Q: The target is an EthD family reductase from Chloroflexota, and its site mixes greasy side chains with charged ones. How can a nanobody cover the former without stranding the latter?
Target: MHKLIILIGEAAERAEFHAQWPRFLRRAEQMPGLLREASVQVEARLYGPWDVRMIHELYFESRQALDAAMRSLVGKTAGATLQDITGGRFTLLIAEHAEDDMENIRQHRAREDEDEDA
Starting nanobody: QVKLQQSGGGLVQPGGSLRLSCAASESVFRMSDLGWYRQAPGNQRELVATIYFTGSINYADSVKGRFTISRDNAKNTVYLQMNNLEPGDTAVYYCNLELFFTDDDDTNYWGQGTQVTVSS

The two are predicted to dock like this:
């Protein structure tokens, strides 16, 4: 699974940004192949120099699906909206995403115990 | 308006190398898909290479392993390094810029063209 990560700093605290953010969301949610999205409001920076106030994530099945979504008319329009409402002050990251739930983790532990005895 | 100024090209012997350059007039370059196309006399314009905003690169099969596309966002310039040139590479080469972030359908810009001639 691959995702587009949007990092927004100081701009995310402006009233104009909050008023315009739903405009971006409506466009981004129409991107082809979008599987899931997540919004993260940063409450505190405990350490480090990076000033990140908000994180938004868009999930796709593969890198190819992510690339195709970004090249689509909807994806280009969502990007133009993001540039407009942030004044170009944002960071885009492409990342591979992997996660497990507790049930998968418990099954993995059981297999390791069996291999140790074998 | 994005304007593209090409440079490089010329006459070269088979097996030789050339580097083509294409400079954009505006800072939107870093937020664009960039490509090289070529057109030989009597043929349609064909894709040679693309470097997408996302960092993905695509090459035509005929140039894989011989040509390298790259971008320098600080100089607003895209390059095509052409190695092991063959007579079949003879064409006019065009750079292309497509704006990535746009509300508009009219987002495609072309350079003026640069002649590459590989004489056997």
């Amino acid at each position: 699974m691959h995702k587009l990560i949007i990092l927004i700093g100081e701009a995310a605290e402006r009233a104009e940004f909050h008023a315009q953010w739903p405009r971006f969301l409506r466009r981004a949610e129409q991107m082809p192949g979008l599987l899931r999205e997540a919004s993260v409001q940063v409450e505190a920076r405990l350490y480090g120099p990076w000033d990140v106030r908000m994180i938004h994530e868009l999930y796709f099945e593969s890198r190819q699906a992510l690339d195709a979504a970004m090249r689509s008319l909807v994806g280009k329009t969502a990007g133009a909206t993001l540039q407009d409402i942030t004044g170009g002050r944002f960071t885009l990251l492409i990342a591979e995403h992997a996660e497990d739930d507790m049930e998968n983790i418990r099954q993995h532990r059981a297999r390791e115990d069996e291999d140790e005895d074998a | 308006q994005v304007k593209l100024q090409q440079s490089g090209g010329g006459l070269v012997q088979p097996g030789g190398s050339l580097r083509l350059s294409c400079a954009a007039s505006e800072s939107v370059f870093r937020m664009s898909d960039l490509g090289w196309y070529r057109q030989a006399p009597g043929n349609q314009r064909e894709l040679v290479a693309t470097i997408y905003f996302t960092g993905s690169i695509n090459y035509a099969d005929s140039v894989k392993g011989r040509f390298t596309i790259s971008r320098d966002n600080a100089k607003n310039t895209v390059y095509l390094q052409m190695n092991n040139l063959e007579p079949g590479d003879t064409a006019v080469y065009y750079c292309n810029l497509e704006l990535f972030f746009t509300d508009d359908d009219d987002t495609n810009y072309w350079g003026q063209g640069t002649q590459v001639t590989v004489s056997s």

A: Initially, binder F53, F100 and F101 supply aromatic contacts, T54 and S56 hydrogen-bond to target D67, and E98 pairs with target K76. All structures and outcomes here are computed, not measured. Numbering is sequential along each chain, and substitutions are always in the binder.

Q: Following F53->L + F100->L, how does binding compare with the starting design?

A: It is predicted to be worse. F53 in CDR2 originally lies against target M70 and L92, and F100 in CDR3 against M70 and R71. With both rings gone, no reliable pose emerges.

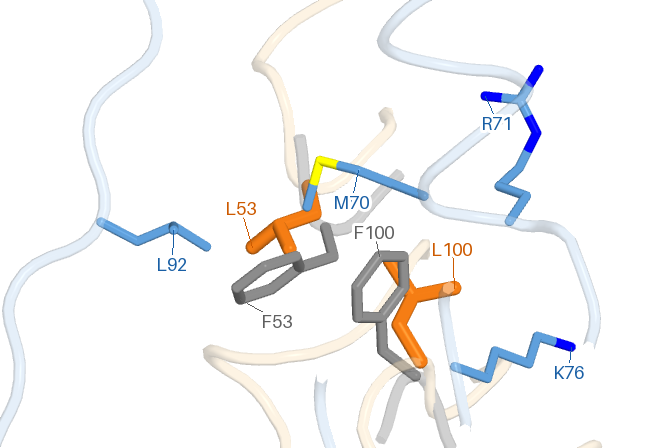
F53->L + F100->L near target M70, R71, K76 and L92, with old side chains gray, new ones orange and target residues blue. Dashes in these pictures mark polar contacts in a single prediction; some don't hold up in repeat predictions, and the text doesn't count them.

Q: Does F100->L + D103->N compromise binding?

A: No, it is a predicted improvement and becomes the incumbent. L100 rests against target K76 instead of M70 and R71, while N103 sheds a charge and only grazes A80. Neither earns separate credit, but the earlier loss now seems likelier to reflect F53->L.

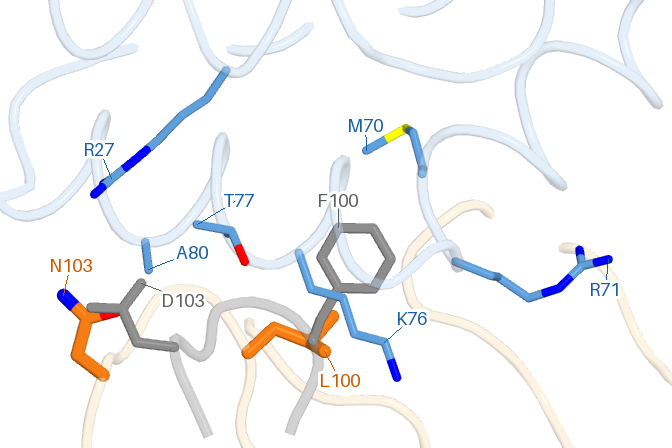
F100->L + D103->N near target M70, R71, K76, T77 and A80.

Q: Should T54->Y be avoided?

A: Not necessarily; it is predicted neutral, so the incumbent stays. Tyrosine keeps the hydrogen bond to target D67 but loses R63, M70 and I94. The pose shifts, and new contacts, including binder D33 pairing with target R71, may compensate.

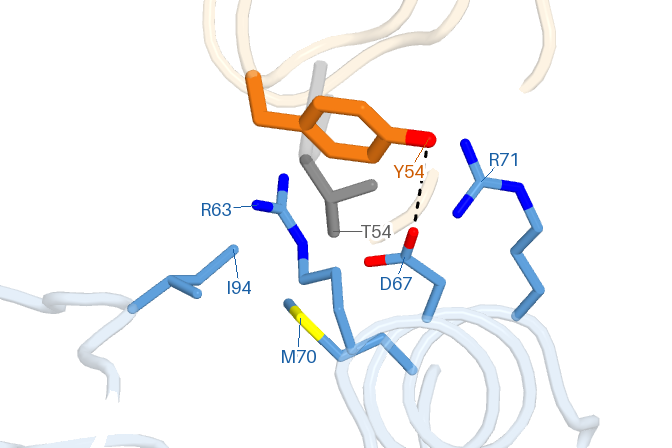
T54->Y near target R63, D67, M70 and I94.

Q: Rate F101->S for affinity.

A: Strongly negative, by prediction, with no dependable pose. F101 in CDR3 covers target G79, Q83, F90 and L92, a largely nonpolar patch that small, polar serine probably cannot fill.

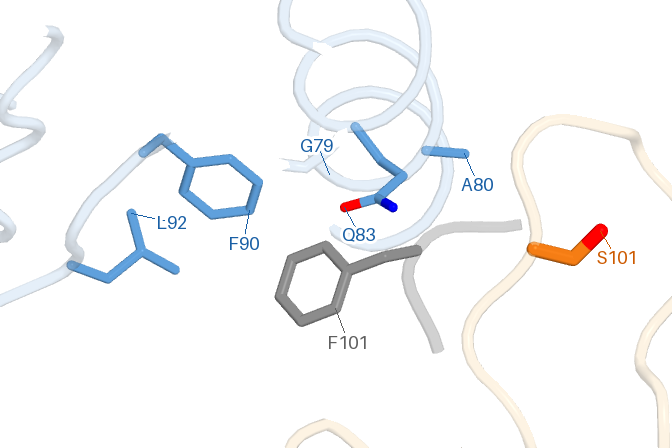
F101->S, overlaid on the earlier pose, near target G79, Q83, F90 and L92.

Q: Would D33->N + F101->V strengthen the grip?

A: No, the predicted grip weakens sharply, and placement becomes uncertain. D33 in CDR1 only skims target K76, so losing the F101 ring is the likelier cause.

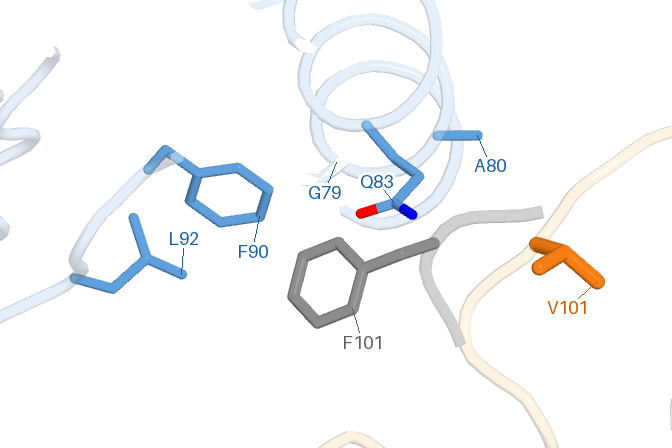
F101->V, overlaid on the earlier pose, near target G79, F90 and L92.

Q: Before I order L100->Q + F101->L, does it hurt binding?

A: Yes, predicted binding suffers. Q100 hardly reaches target K76, L101 retains only G79, and binder F53 loses target L92. Both replacements seem to offer too little nonpolar surface.

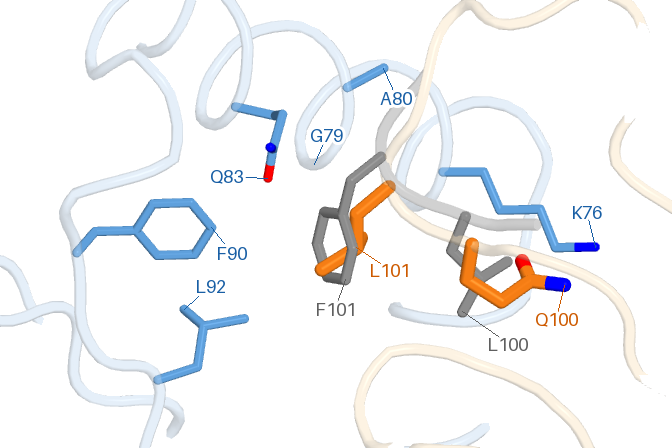
L100->Q + F101->L near target K76, G79, F90 and L92.

Q: How does F53->I + S56->R compare with the incumbent?

A: Far worse in the prediction, which settles on no trustworthy pose. Gone are the ring against target M70 and L92 and the hydroxyl bonded to D67. Arginine could in principle pair with D67, but may be too long here.

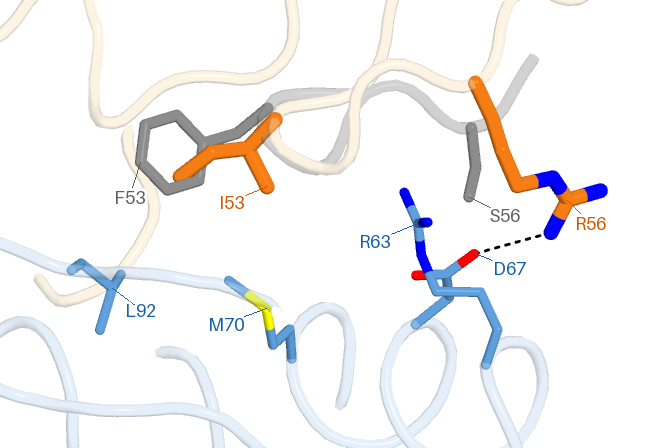
F53->I + S56->R near target R63, D67, M70 and L92.

Q: Does T54->I + F101->Y compromise binding?

A: Yes, severely, with no credible pose predicted. Isoleucine lacks threonine's hydroxyl for target D67, while tyrosine brings a hydroxyl to the patch around F90. Either could be responsible.

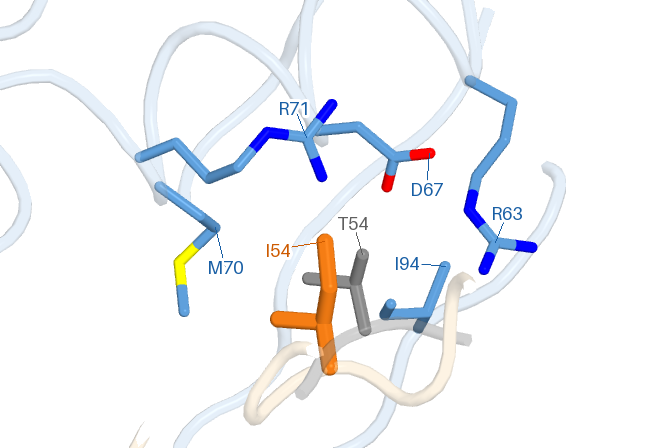
T54->I near target R63, D67, M70 and I94.

Q: Should F101->Y alone be avoided?

A: Yes, predicted binding drops steeply and the pose is unresolved. The added hydroxyl suffices, perhaps because it is crowded or unpaired near target G79, F90 and L92. T54->I therefore remains unjudged.

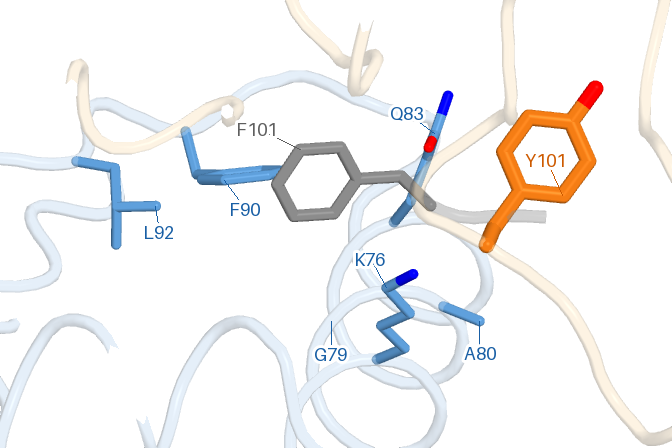
F101->Y near target G79, Q83, F90 and L92.

Q: Rate F101->V by itself.

A: Very negative, most likely, again without a reliable model. Valine is hydrophobic but presumably too short to span target G79 to F90, and its earlier loss needs no help from D33->N.

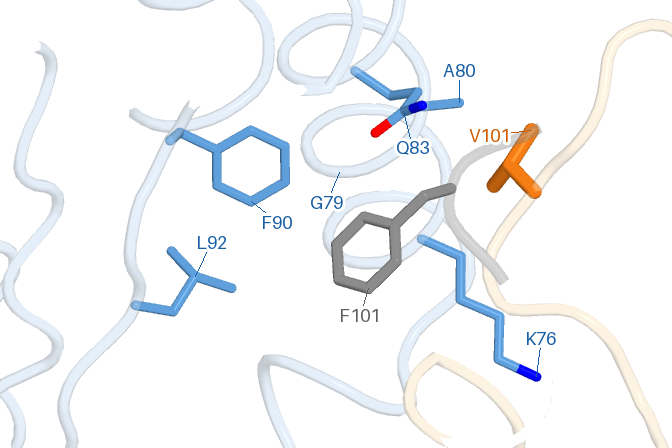
F101->V, overlaid on the earlier pose, near target G79, Q83, F90 and L92.

Q: Would T102->W strengthen the grip?

A: No, it is predicted to weaken greatly, leaving no convincing pose. T102 merely brushes target A80, but a bulky indole may not fit beside that helix.

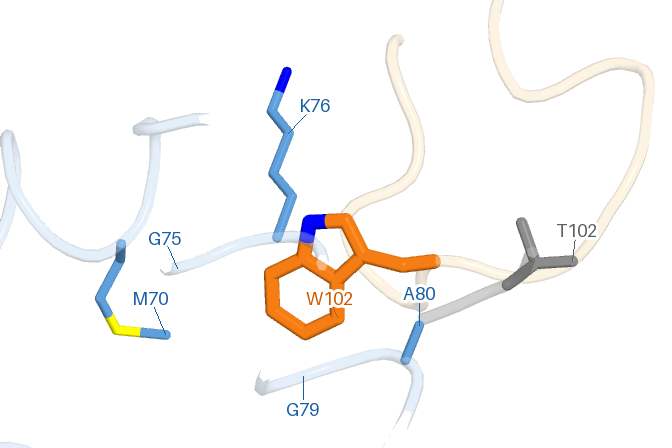
T102->W near target K76, G79 and A80.

Q: Before I order M31->F + T107->Q, does it hurt?

A: No, it is predicted to help, and this becomes the incumbent. F31 in CDR1 grazes target Q83 as methionine does, and CDR3 position 107 has no stable contact either way. The benefit may be indirect: binder T102 gains a backbone hydrogen bond with target K76 and L100 reaches R71, although T54 loses M70.

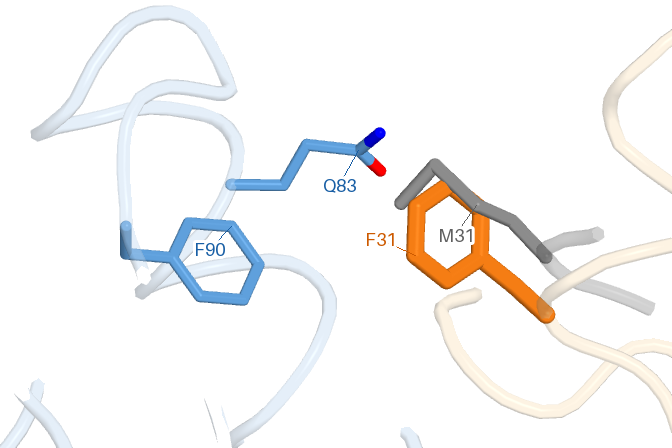
M31->F near target Q83 and F90.

Q: Following Y52->L, how does binding compare?

A: It is predicted to be better, so L52 is carried forward. Both side chains lie against target D67 and R71, and binder D105 loses target L73. Those contacts do not explain the gain; leucine may simply fit this CDR2 position more comfortably.

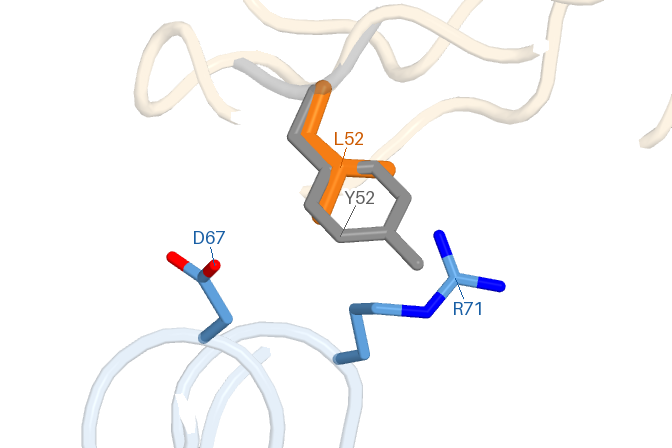
Y52->L near target D67 and R71.

Q: Does L52->I + N103->G compromise binding?

A: Yes, heavily, by prediction. I52 still meets target D67 and R71, and G103 still skims A80, but binder E98 loses its salt bridge to R71, and target F90 touches F31 instead of F101. Altered branching or a looser CDR3 could be responsible.

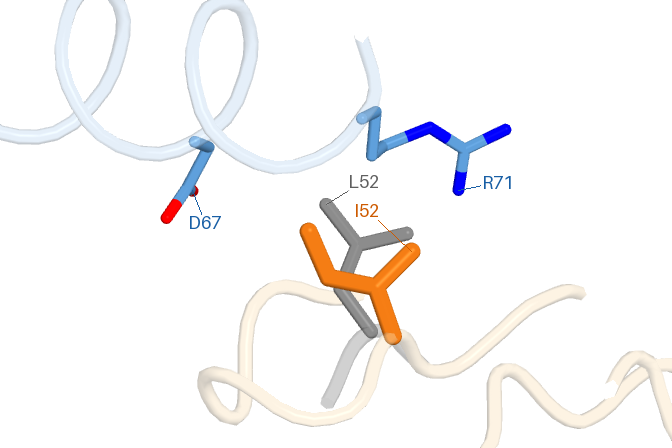
L52->I near target D67 and R71.

Q: Should F31->V + L52->V be avoided?

A: Yes, computed binding falls sharply, with no dependable pose. Valine shortens the side chains facing target Q83 and the D67 and R71 pair, and their effects cannot be separated.

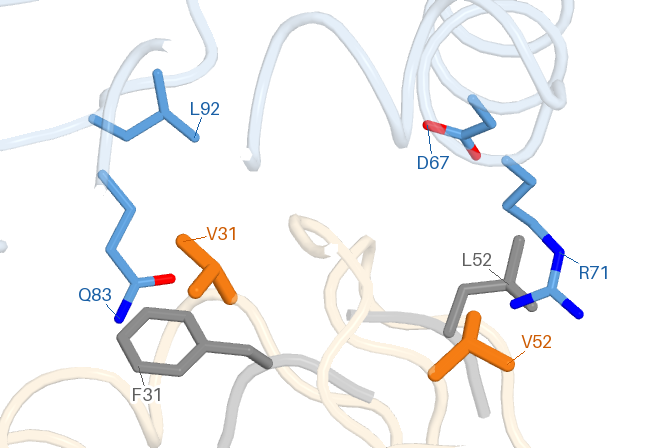
F31->V + L52->V near target D67, R71 and Q83.

Q: Rate E98->H + N103->M for affinity.

A: Negative, most likely. In CDR3, H98 touches target R71 and hydrogen-bonds to K76, but glutamate's salt bridges to both disappear, as does binder L52's contact with R71. M103 gains target T77, A80 and T81, apparently too little to compensate.

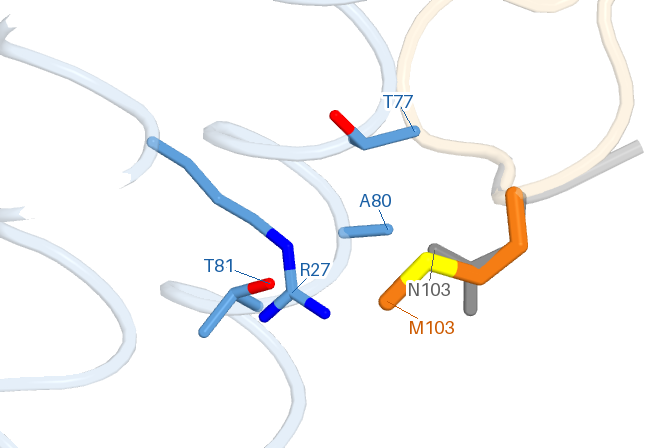
N103->M near target T77, A80 and T81.

Q: Would T54->E + E98->N strengthen the grip?

A: No, the modelled grip is much weaker. E54 pairs with target R71 but brings negative charge beside D67, and the hydrogen bonds from binder positions 54 and 56 vanish. N98 offers only a hydrogen bond to K76. Repulsion and lost charge pairing plausibly both contribute.

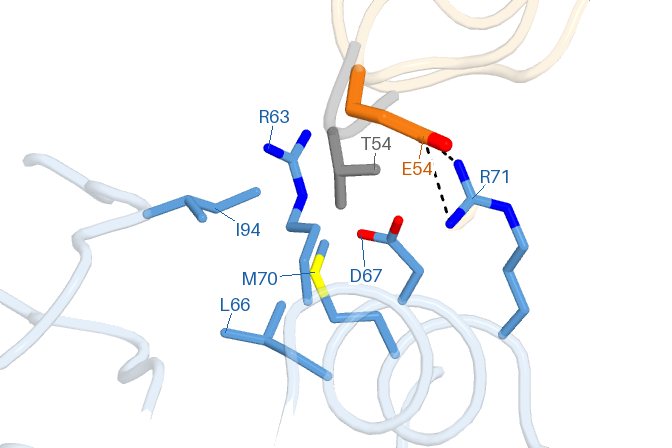
T54->E near target R63, D67 and R71.

Q: Before I order F31->L + L52->Y, does it hurt?

A: Yes, predicted binding suffers badly. L31 still grazes target Q83, while Y52 keeps R71 but loses D67. Binder D33 and E98 both lose their salt bridges to R71, suggesting that tyrosine disturbs that network, though L31 may contribute.

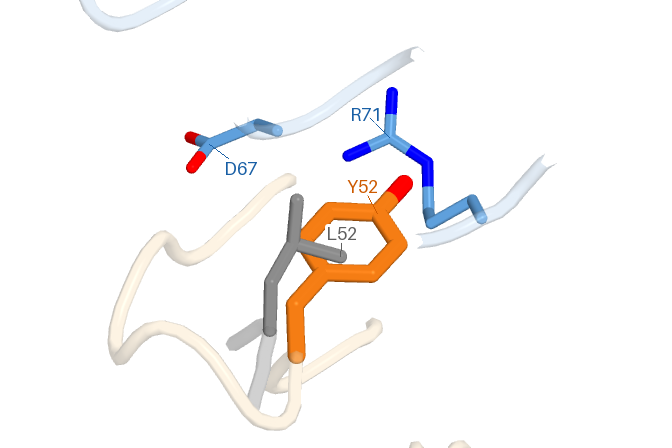
L52->Y near target D67 and R71.

Q: Following L99->K, how does binding compare?

A: It is predicted to be comparable, so the incumbent stays. Position 99 goes from skimming target K76 to a backbone hydrogen bond, which needs no particular side chain. Binder E98 and Q107 also gain contact with K76, without evident benefit.

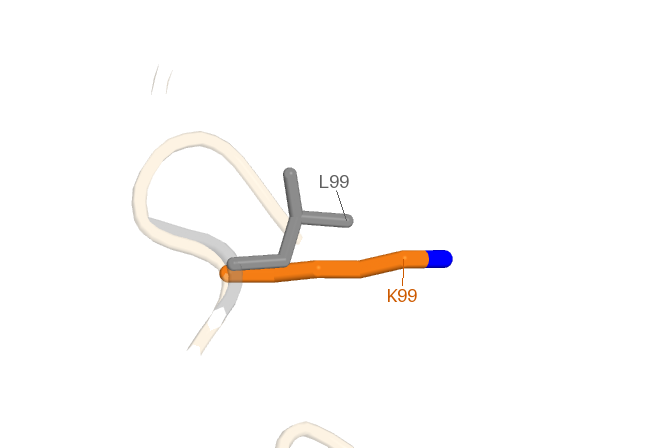
L99->K, with no target residue close enough to be drawn.

Q: Which design comes out best overall?

A: The one carrying M31->F + Y52->L + F100->L + D103->N + T107->Q, with a confidently modelled interface and far better predicted binding than the start.
Final nanobody: QVKLQQSGGGLVQPGGSLRLSCAASESVFRFSDLGWYRQAPGNQRELVATILFTGSINYADSVKGRFTISRDNAKNTVYLQMNNLEPGDTAVYYCNLELLFTNDDDQNYWGQGTQVTVSS

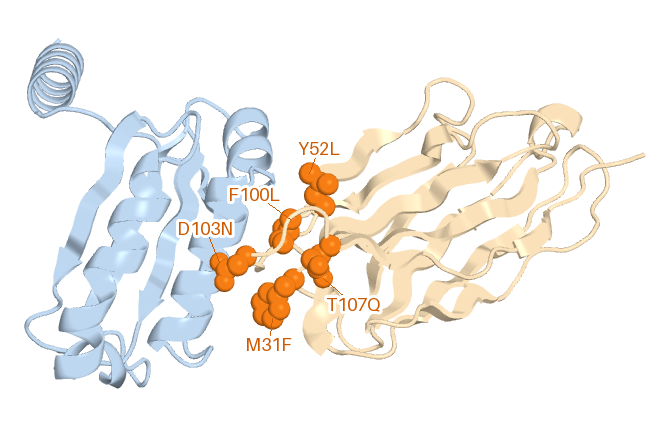
The final complex, target pale blue and binder pale orange, with side chains that differ from the start as orange spheres.

Q: What does this target want from a binder?

A: The predictions favor phenylalanine at binder 101, against target G79 and F90, and probably at 53, against M70 and L92. Around these rings they favor hydroxyls at 54 and 56 for target D67, acidic D33 and E98 for R71, and E98 and the T102 backbone for K76. Leucine suits 52, beside D67 and R71, and works at 100, against K76. F31, N103 and Q107 arrive in paired substitutions, so their individual worth is uncertain.

The predictions disfavor smaller side chains or tyrosine at 101, and tryptophan at 102. Less directly, they argue against beta-branching at 52, an acid at 54 beside target D67, and removing the charge at 98.